Student: The target is a DUF4404 family protein from Gammaproteobacteria, possibly a single domain of it, with this sequence: MNEEKVKQLLKELLEEIGQGENPDEVLLGSAQRLQSDIDSLLNPDVDSSDNTVMDDMIALEAQFASSYPVAEKIVRELVNSLSRIGI

The starting minibinder is: SRFAAFNRVFEESVRLARAGREEELERFLEESARTSPQAVRDVARRLESFEEAVRRVPEGALEALLEGFGYFDSPEEARRILRVARRVLRALQ

Backbone model:
Amino acid sequence: MNEEKVKQLLKELLEEIGQGENPDEVLLGSAQRLQSDIDSLLNPDVDSSDNTVMDDMIALEAQFASSYPVAEKIVRELVNSLSRIGI
Amino acid sequence: SRFAAFNRVFEESVRLARAGREEELERFLEESARTSPQAVRDVARRLESFEEAVRRVPEGALEALLEGFGYFDSPEEARRILRVARRVLRALQ
């Protein structure tokens, strides 16, 4: 699994959460924070040993409830992809 | 790798809990707490967030929440893992 897969999954996540007429702004902000954190994690020039990506993902999942089941599937795939990269 | 350790502990815990293999789940989490305590803490935090979502879900929507999360047939499976994880983490203090 490569960095392109992780970036694609993040794009899909933001699209899914932003989908619809009245996207949840708190949830969208949380997903954008996750994207920023993961971008930093993938940057080899940045020390990522104390990153908050796991915490950000847990917080994001707590906000999904039953409203975004496709987004939850994307988060599952993202966890698997990050695991395979060795982060 | 924090994600690799978390994913390994989480998926095995899910497998054992869903199979009803309680004694194996307890032994697995006890060993995991000794060798990868952060992974057990991360599993516990993820399941605490899931339990909060279960408490907030509207009546009649639990099935959709379980299907979306995709790991459990019932909240009881998650509660089983969380209870053991909290116990073994408390023993490390």
């Amino acid at each position: 699994m490569n960095e392109e897969k992780v970036k694609q999954l993040l794009k899909e996540l933001l699209e899914e959460i932003g989908q619809g007429e009245n996207p949840d702004e708190v949830l969208l902000g949380s997903a954008q924070r996750l994207q920023s954190d993961i971008d930093s994690l993938l940057n080899p020039d940045v020390d990522s040993s104390d990153n908050t990506v796991m915490d950000d993902m847990i917080a994001l999942e707590a906000q999904f409830a039953s409203s975004y089941p496709v987004a939850e599937k994307i988060v599952r795939e993202l966890v698997n992809s990050l695991s395979r990269i060795g982060i | 790798s924090r994600f690799a350790a978390f994913n390994r502990v989480f998926e095995e815990s899910v497998r054992l809990a869903r199979a009803g293999r309680e004694e194996e789940l307890e032994r697995f989490l006890e060993e995991s707490a000794r060798t990868s305590p952060q992974a057990v803490r991360d599993v516990a935090r993820r399941l605490e967030s899931f339990e909060e979502a279960v408490r907030r879900v509207p009546e009649g929507a639990l099935e959709a929440l379980l299907e979306g999360f995709g790991y459990f047939d019932s909240p009881e499976e998650a509660r089983r893992i969380l209870r053991v994880a909290r116990r073994v983490l408390r023993a490390l203090q």

How does it sit?

Tutor: Binder helix 1 lays Phe3 and Phe6 on a hydrophobic target patch of Val53, Met54, Met57, Val79, Leu82 and Ile87. From helix 3, Arg45 and Arg46 form salt bridges with target Asp55 and Glu61. Helix 4 and the loop after it reach target Ala65, Glu72 and Arg76. Every structure and outcome here is computed, and none is measured.

Student: With the starting design as the reference, what does R46Y/R56S/G68A/Y71R do?

Tutor: This candidate scores below the reference. It has no reliable pose, so explanations are inferences. Tyrosine cannot keep Arg46's salt bridge to target Glu61, and Arg71 puts positive charge where tyrosine rests against target Arg76.

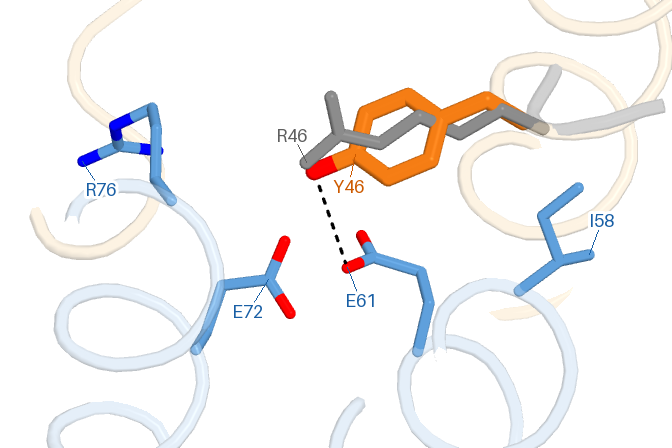
R46Y with target Ile58, Glu61, Glu72 and Arg76; close-ups show old side chains gray, new ones orange and target residues blue. Here and below, any dashes link polar atoms that lie close in one sampled model; only those that persist from model to model count as bonds in the text.

Student: What about F3A/F6L/T35E/D42R?

Tutor: Predicted affinity decreases sharply, and the binder's placement is uncertain. Shrinking both phenylalanines probably leaves the hydrophobic patch poorly covered, especially with only a methyl group at position 3. Asp42's contact with target Met54 may suffer too.

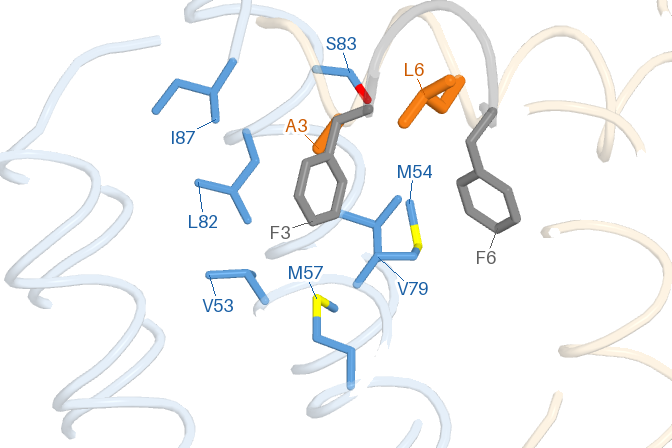
F3A/F6L laid onto the earlier pose, with target Met54, Met57, Val79 and Leu82.

Student: And F3L/A4N/F6I/L65D?

Tutor: It is far inferior by the score, with no trustworthy pose. Positions 3 and 6 stay hydrophobic, so shape may matter there. Alternatively, Asp65 may be repelled by nearby target Glu61 and Glu72.

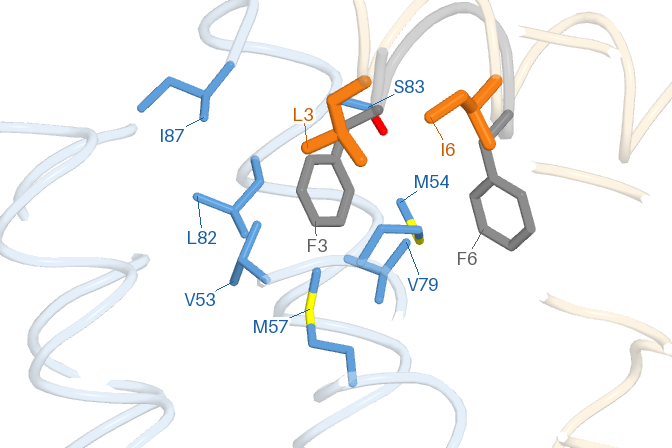
F3L/F6I with target Val53, Met54, Met57, Val79 and Leu82.

Student: How does R45G/A61Y/G68D/F69Y fare?

Tutor: It is expected to reduce affinity, and its pose is unresolved. Glycine cannot replace Arg45's salt bridge to target Asp55 or its packing on Ile58, and it tends to loosen helices. The other mutations could contribute as well.

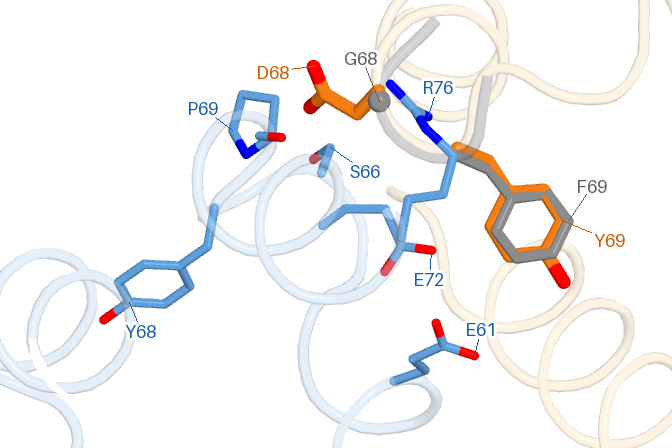
F69Y/G68D laid onto the earlier pose, with target Pro69, Glu72 and Arg76.

Student: What happens with N7E/F69L/Y71R?

Tutor: The candidate scores far below the reference. In the reference, Asn7 hydrogen-bonds to target Asn80, while Phe69 and Tyr71 lie against target Glu72 and Arg76. Losing both rings may strip useful packing, but no dependable pose emerges to confirm that.

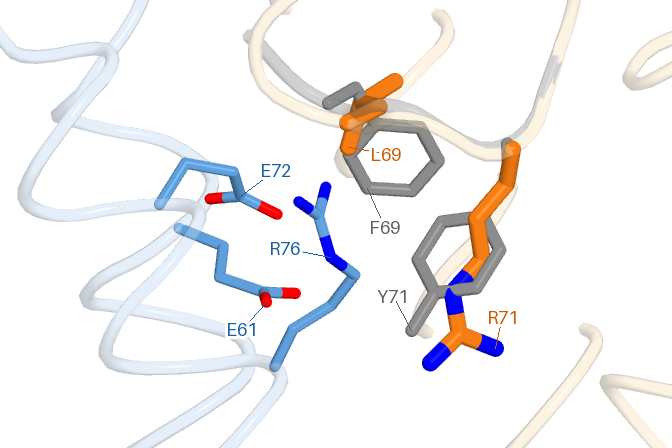
F69L/Y71R laid onto the earlier pose, with target Glu61, Glu72 and Arg76.

Student: And N7R/D42M/R46H/Y71E?

Tutor: Predicted affinity decreases, and the pose is unclear. Histidine, shorter and mostly neutral, is unlikely to keep Arg46's bridge to target Glu61. Glu71 could in principle pair with target Arg76, but any benefit fails to carry the combination.

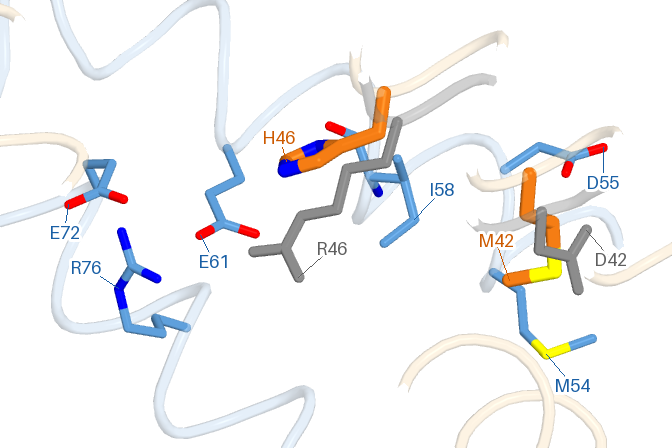
R46H/D42M with target Met54, Asp55, Ile58 and Glu61.

Student: What does F3I/E11D/R46W/L65K do?

Tutor: It scores far above the reference and takes its place. Ile3 keeps phenylalanine's packing partners in the hydrophobic patch. Trp46 gives up arginine's salt bridge but spreads across target Met54, Met57, Ile58 and Glu61. Lys65 exchanges leucine's contact with target Ala65 for salt bridges to Glu61 and Glu72, while Asp11 makes no lasting contact.

Broader packing and better charge pairing plausibly work together, though no mutation is isolated. The earlier Tyr46 and His46 offer smaller rings, but they also come with different companions.

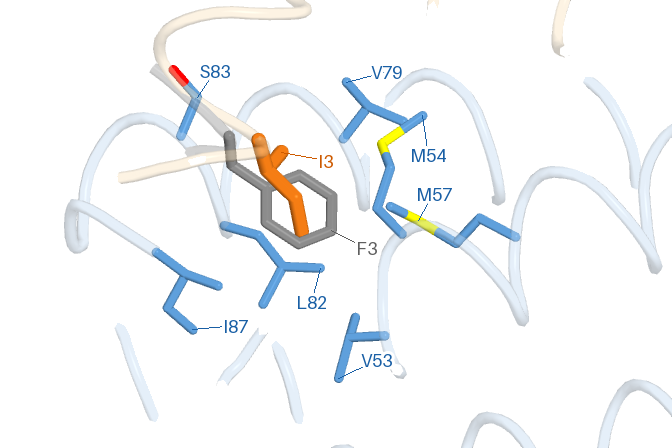
F3I with target Val53, Met54, Met57, Leu82, Ser83 and Ile87.

Student: From this reference, what about E52R/R56K/A61K/F69Y?

Tutor: A large decrease in affinity is predicted. Lys56 loses arginine's hydrogen bond to the backbone of target Ala62. Tyr69 still touches target Glu72, but lacks phenylalanine's packing on Glu61 and its backbone hydrogen bond to Arg76. Binder Lys65 also loses its bridge to target Glu61, suggesting a disturbance that spreads to neighbours.

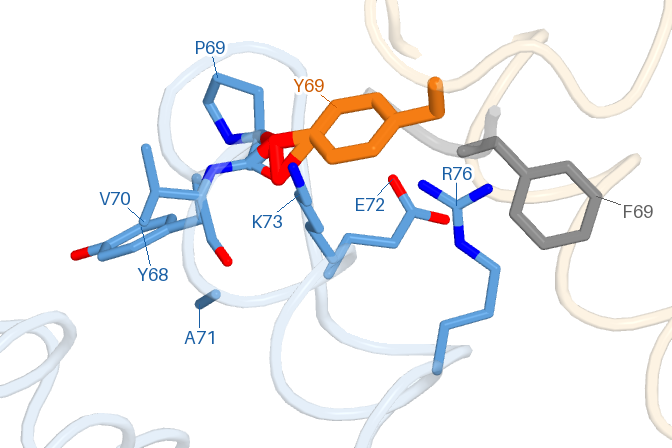
F69Y with the old binder laid onto the new pose, near target Pro69, Glu72 and Arg76.

Student: How about R2M/S49N/F50G?

Tutor: By the score, it is much inferior. Arg2 pairs with target Asp55, hydrogen-bonds to the Asn51 backbone and packs on Met54, whereas uncharged Met2 only grazes target Ile87. Binder Ile3 also slips off target Val53 and Met54. Asn49 keeps serine's hydrogen bond to target Ile58 but loses packing on Glu61, and Gly50 may destabilize helix 3.

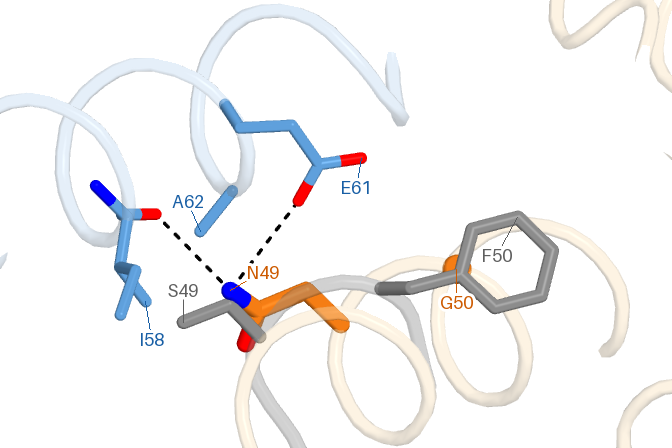
S49N/F50G with target Ile58, Glu61 and Ala62.

Student: What comes of F6M/F50L/V57I?

Tutor: It scores far below the reference, with no convincing pose. Phe6 packs on target Met54 and Val79, and flexible methionine, like leucine and isoleucine earlier, may be a poor substitute for its flat ring. Changing Val57, which touches target Ser66, or Phe50 could also be responsible.

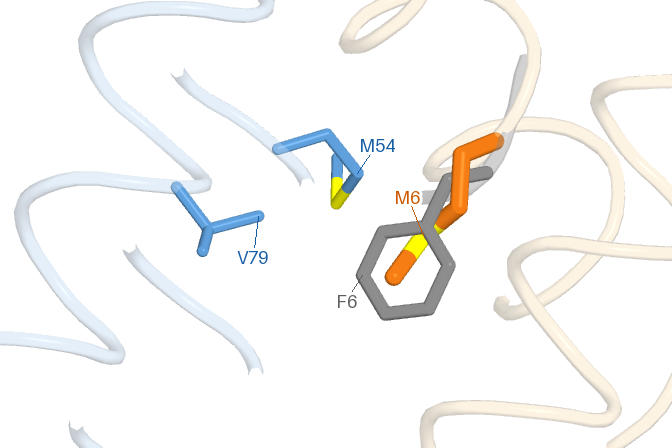
F6M with target Met54 and Val79.

Student: And R45A/K65N/Y71W?

Tutor: These mutations are expected to reduce affinity greatly. Ala45 still touches target Ile58 but cannot pair with Asp55. Asn65 loses lysine's bridges to target Glu61 and Glu72 and merely brushes Pro69. Trp71 packs on target Arg76 as tyrosine does, so lost charge pairing is the likelier cause.

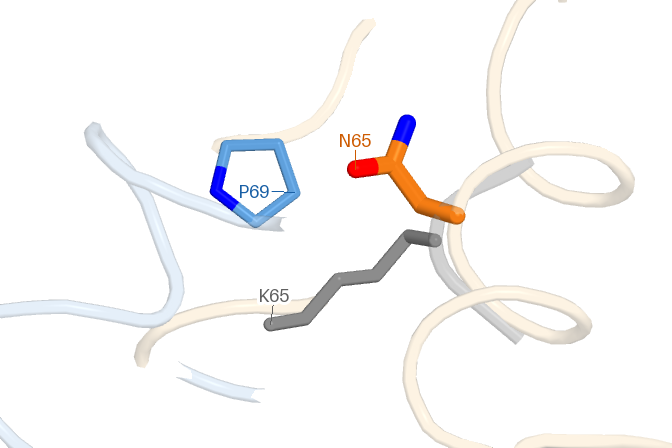
K65N with the old binder laid onto the new pose, beside target Pro69.

Student: What does S49R/V57G/G68A give?

Tutor: Predicted affinity decreases steeply. Arg49 keeps contact with target Ala62 but loses serine's hydrogen bond to the Ile58 backbone and its packing on Glu61, so a small residue may fit better. Gly57 lets go of target Ser66. Ala68 touches target Pro69 but drops glycine's backbone hydrogen bond to Arg76.

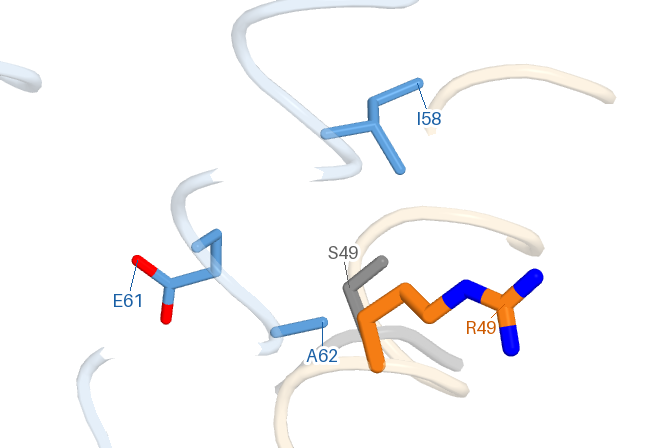
S49R with target Ile58, Glu61 and Ala62.

Student: How does F10M/D11E/A64K fare?

Tutor: It is superior by the score and becomes the reference. Lys64 packs on target Pro69, which alanine only skims, probably using the hydrocarbon part of its long side chain. Met10, like phenylalanine, has no persistent target contact, and the restored Glu11 only grazes target Asn80.

Binder Lys65 gains packing and a hydrogen bond at target Ala65. The backbone bond to target Arg76 passes from binder Gly68 and Phe69 to Gly70, and binder Ile3 loses its backbone bond to target Ile87. These trades only partly explain the gain.

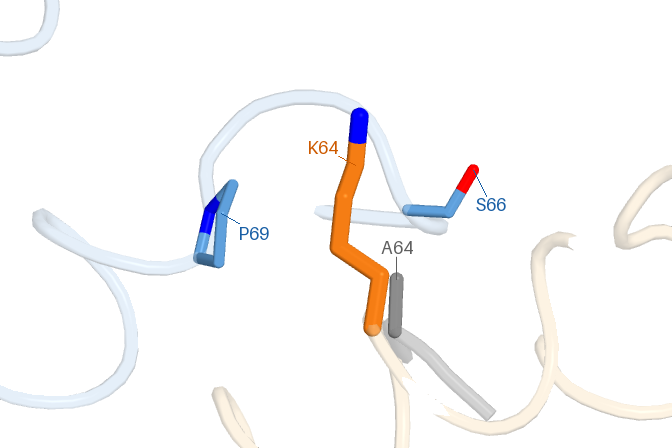
A64K with target Ser66 and Pro69.

Student: Against that reference, what about R45K/K65Q/E67A?

Tutor: It scores far below. Lys45 keeps the positive charge and the packing on target Ile58, yet loses the bridge to Asp55, suggesting that arginine's reach and geometry matter. Gln65 keeps the hydrogen bond to target Ala65 but not the bridge to Glu72, and Ala67 gives up glutamate's bridge to target Lys73. Binder Asp42 also ends up near the like charge of target Asp55.

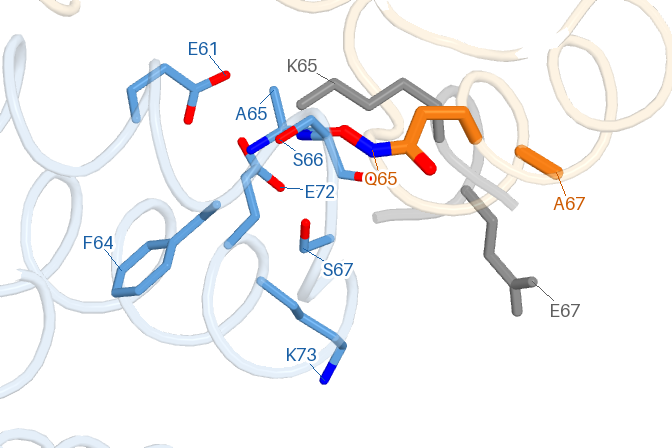
K65Q/E67A with target Glu61, Ala65, Ser66, Glu72 and Lys73.

Student: And R45W/V57N/G70Q?

Tutor: A strong decrease in affinity is expected, and the pose is uncertain. Tryptophan cannot form a salt bridge with target Asp55. Asn57 may disturb valine's packing on target Ser66, and Gln70 may restrict the loop through which glycine's backbone meets target Arg76.

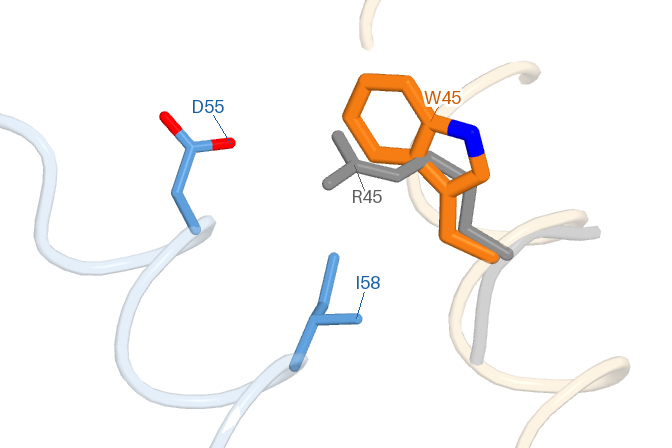
R45W with target Asp55 and Ile58.

Student: What does R2L/I3D/D42S do?

Tutor: The candidate is far inferior by the score and cannot be placed reliably. Asp3 would put a charge into the hydrophobic patch, close to acidic target Asp50. Leu2 cannot make arginine's bridge to target Asp55, and Ser42 offers less surface to target Met54 and Ile58.

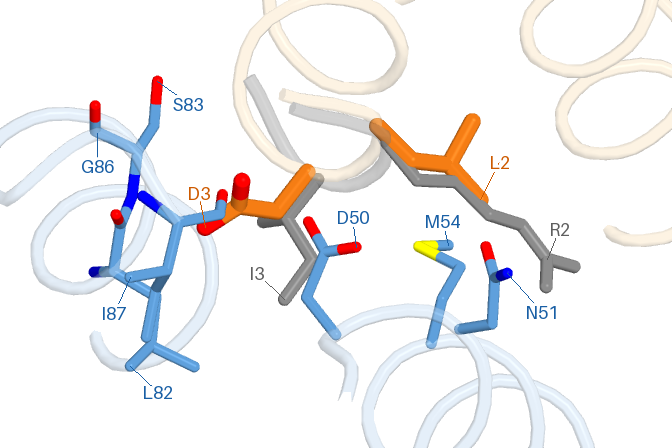
I3D/R2L laid onto the earlier pose, with target Asp50, Asn51, Met54 and Leu82.

Student: Which design is best overall?

Tutor: The one carrying F3I/F10M/R46W/A64K/L65K relative to the start. It scores far above the starting design, and its interface is predicted with confidence. Its sequence is: SRIAAFNRVMEESVRLARAGREEELERFLEESARTSPQAVRDVARWLESFEEAVRRVPEGALEKKLEGFGYFDSPEEARRILRVARRVLRALQ

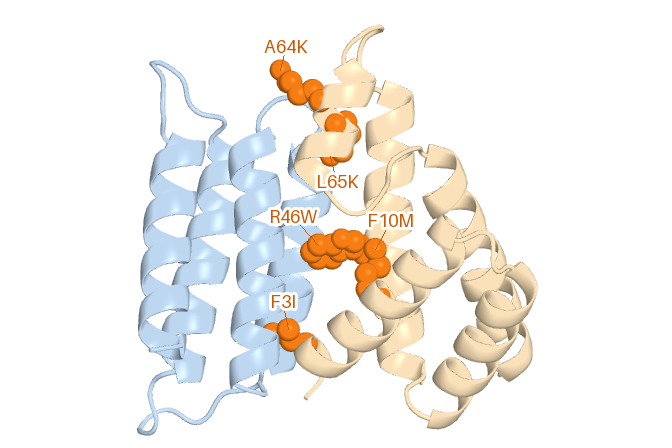
The final complex, with the target pale blue, the binder pale orange and side chains that differ from the start as orange spheres.

Student: What does this target want from a binder?

Tutor: The predictions favor hydrophobic cover for the patch around target Met54 and Met57, supplied by binder Ile3, Phe6 and the broad ring of Trp46. Around it they favor matched charges: binder Arg2 and Arg45 at target Asp55, Lys65 at target Glu72, and Glu67 at target Lys73. Small Ser49 against target Ala62, Val57 against target Ser66, long Lys64 against target Pro69, and the rings of Phe69 and Tyr71 by target Glu72 and Arg76 extend the fit.

They disfavor a tiny or charged residue at binder position 3, loss of the ring at 6, neutral residues at 2, neutral or acidic ones at 65, and every replacement tried for Arg45, even lysine. Because each candidate combines mutations, these preferences are inferred from patterns, and none is established for a position alone.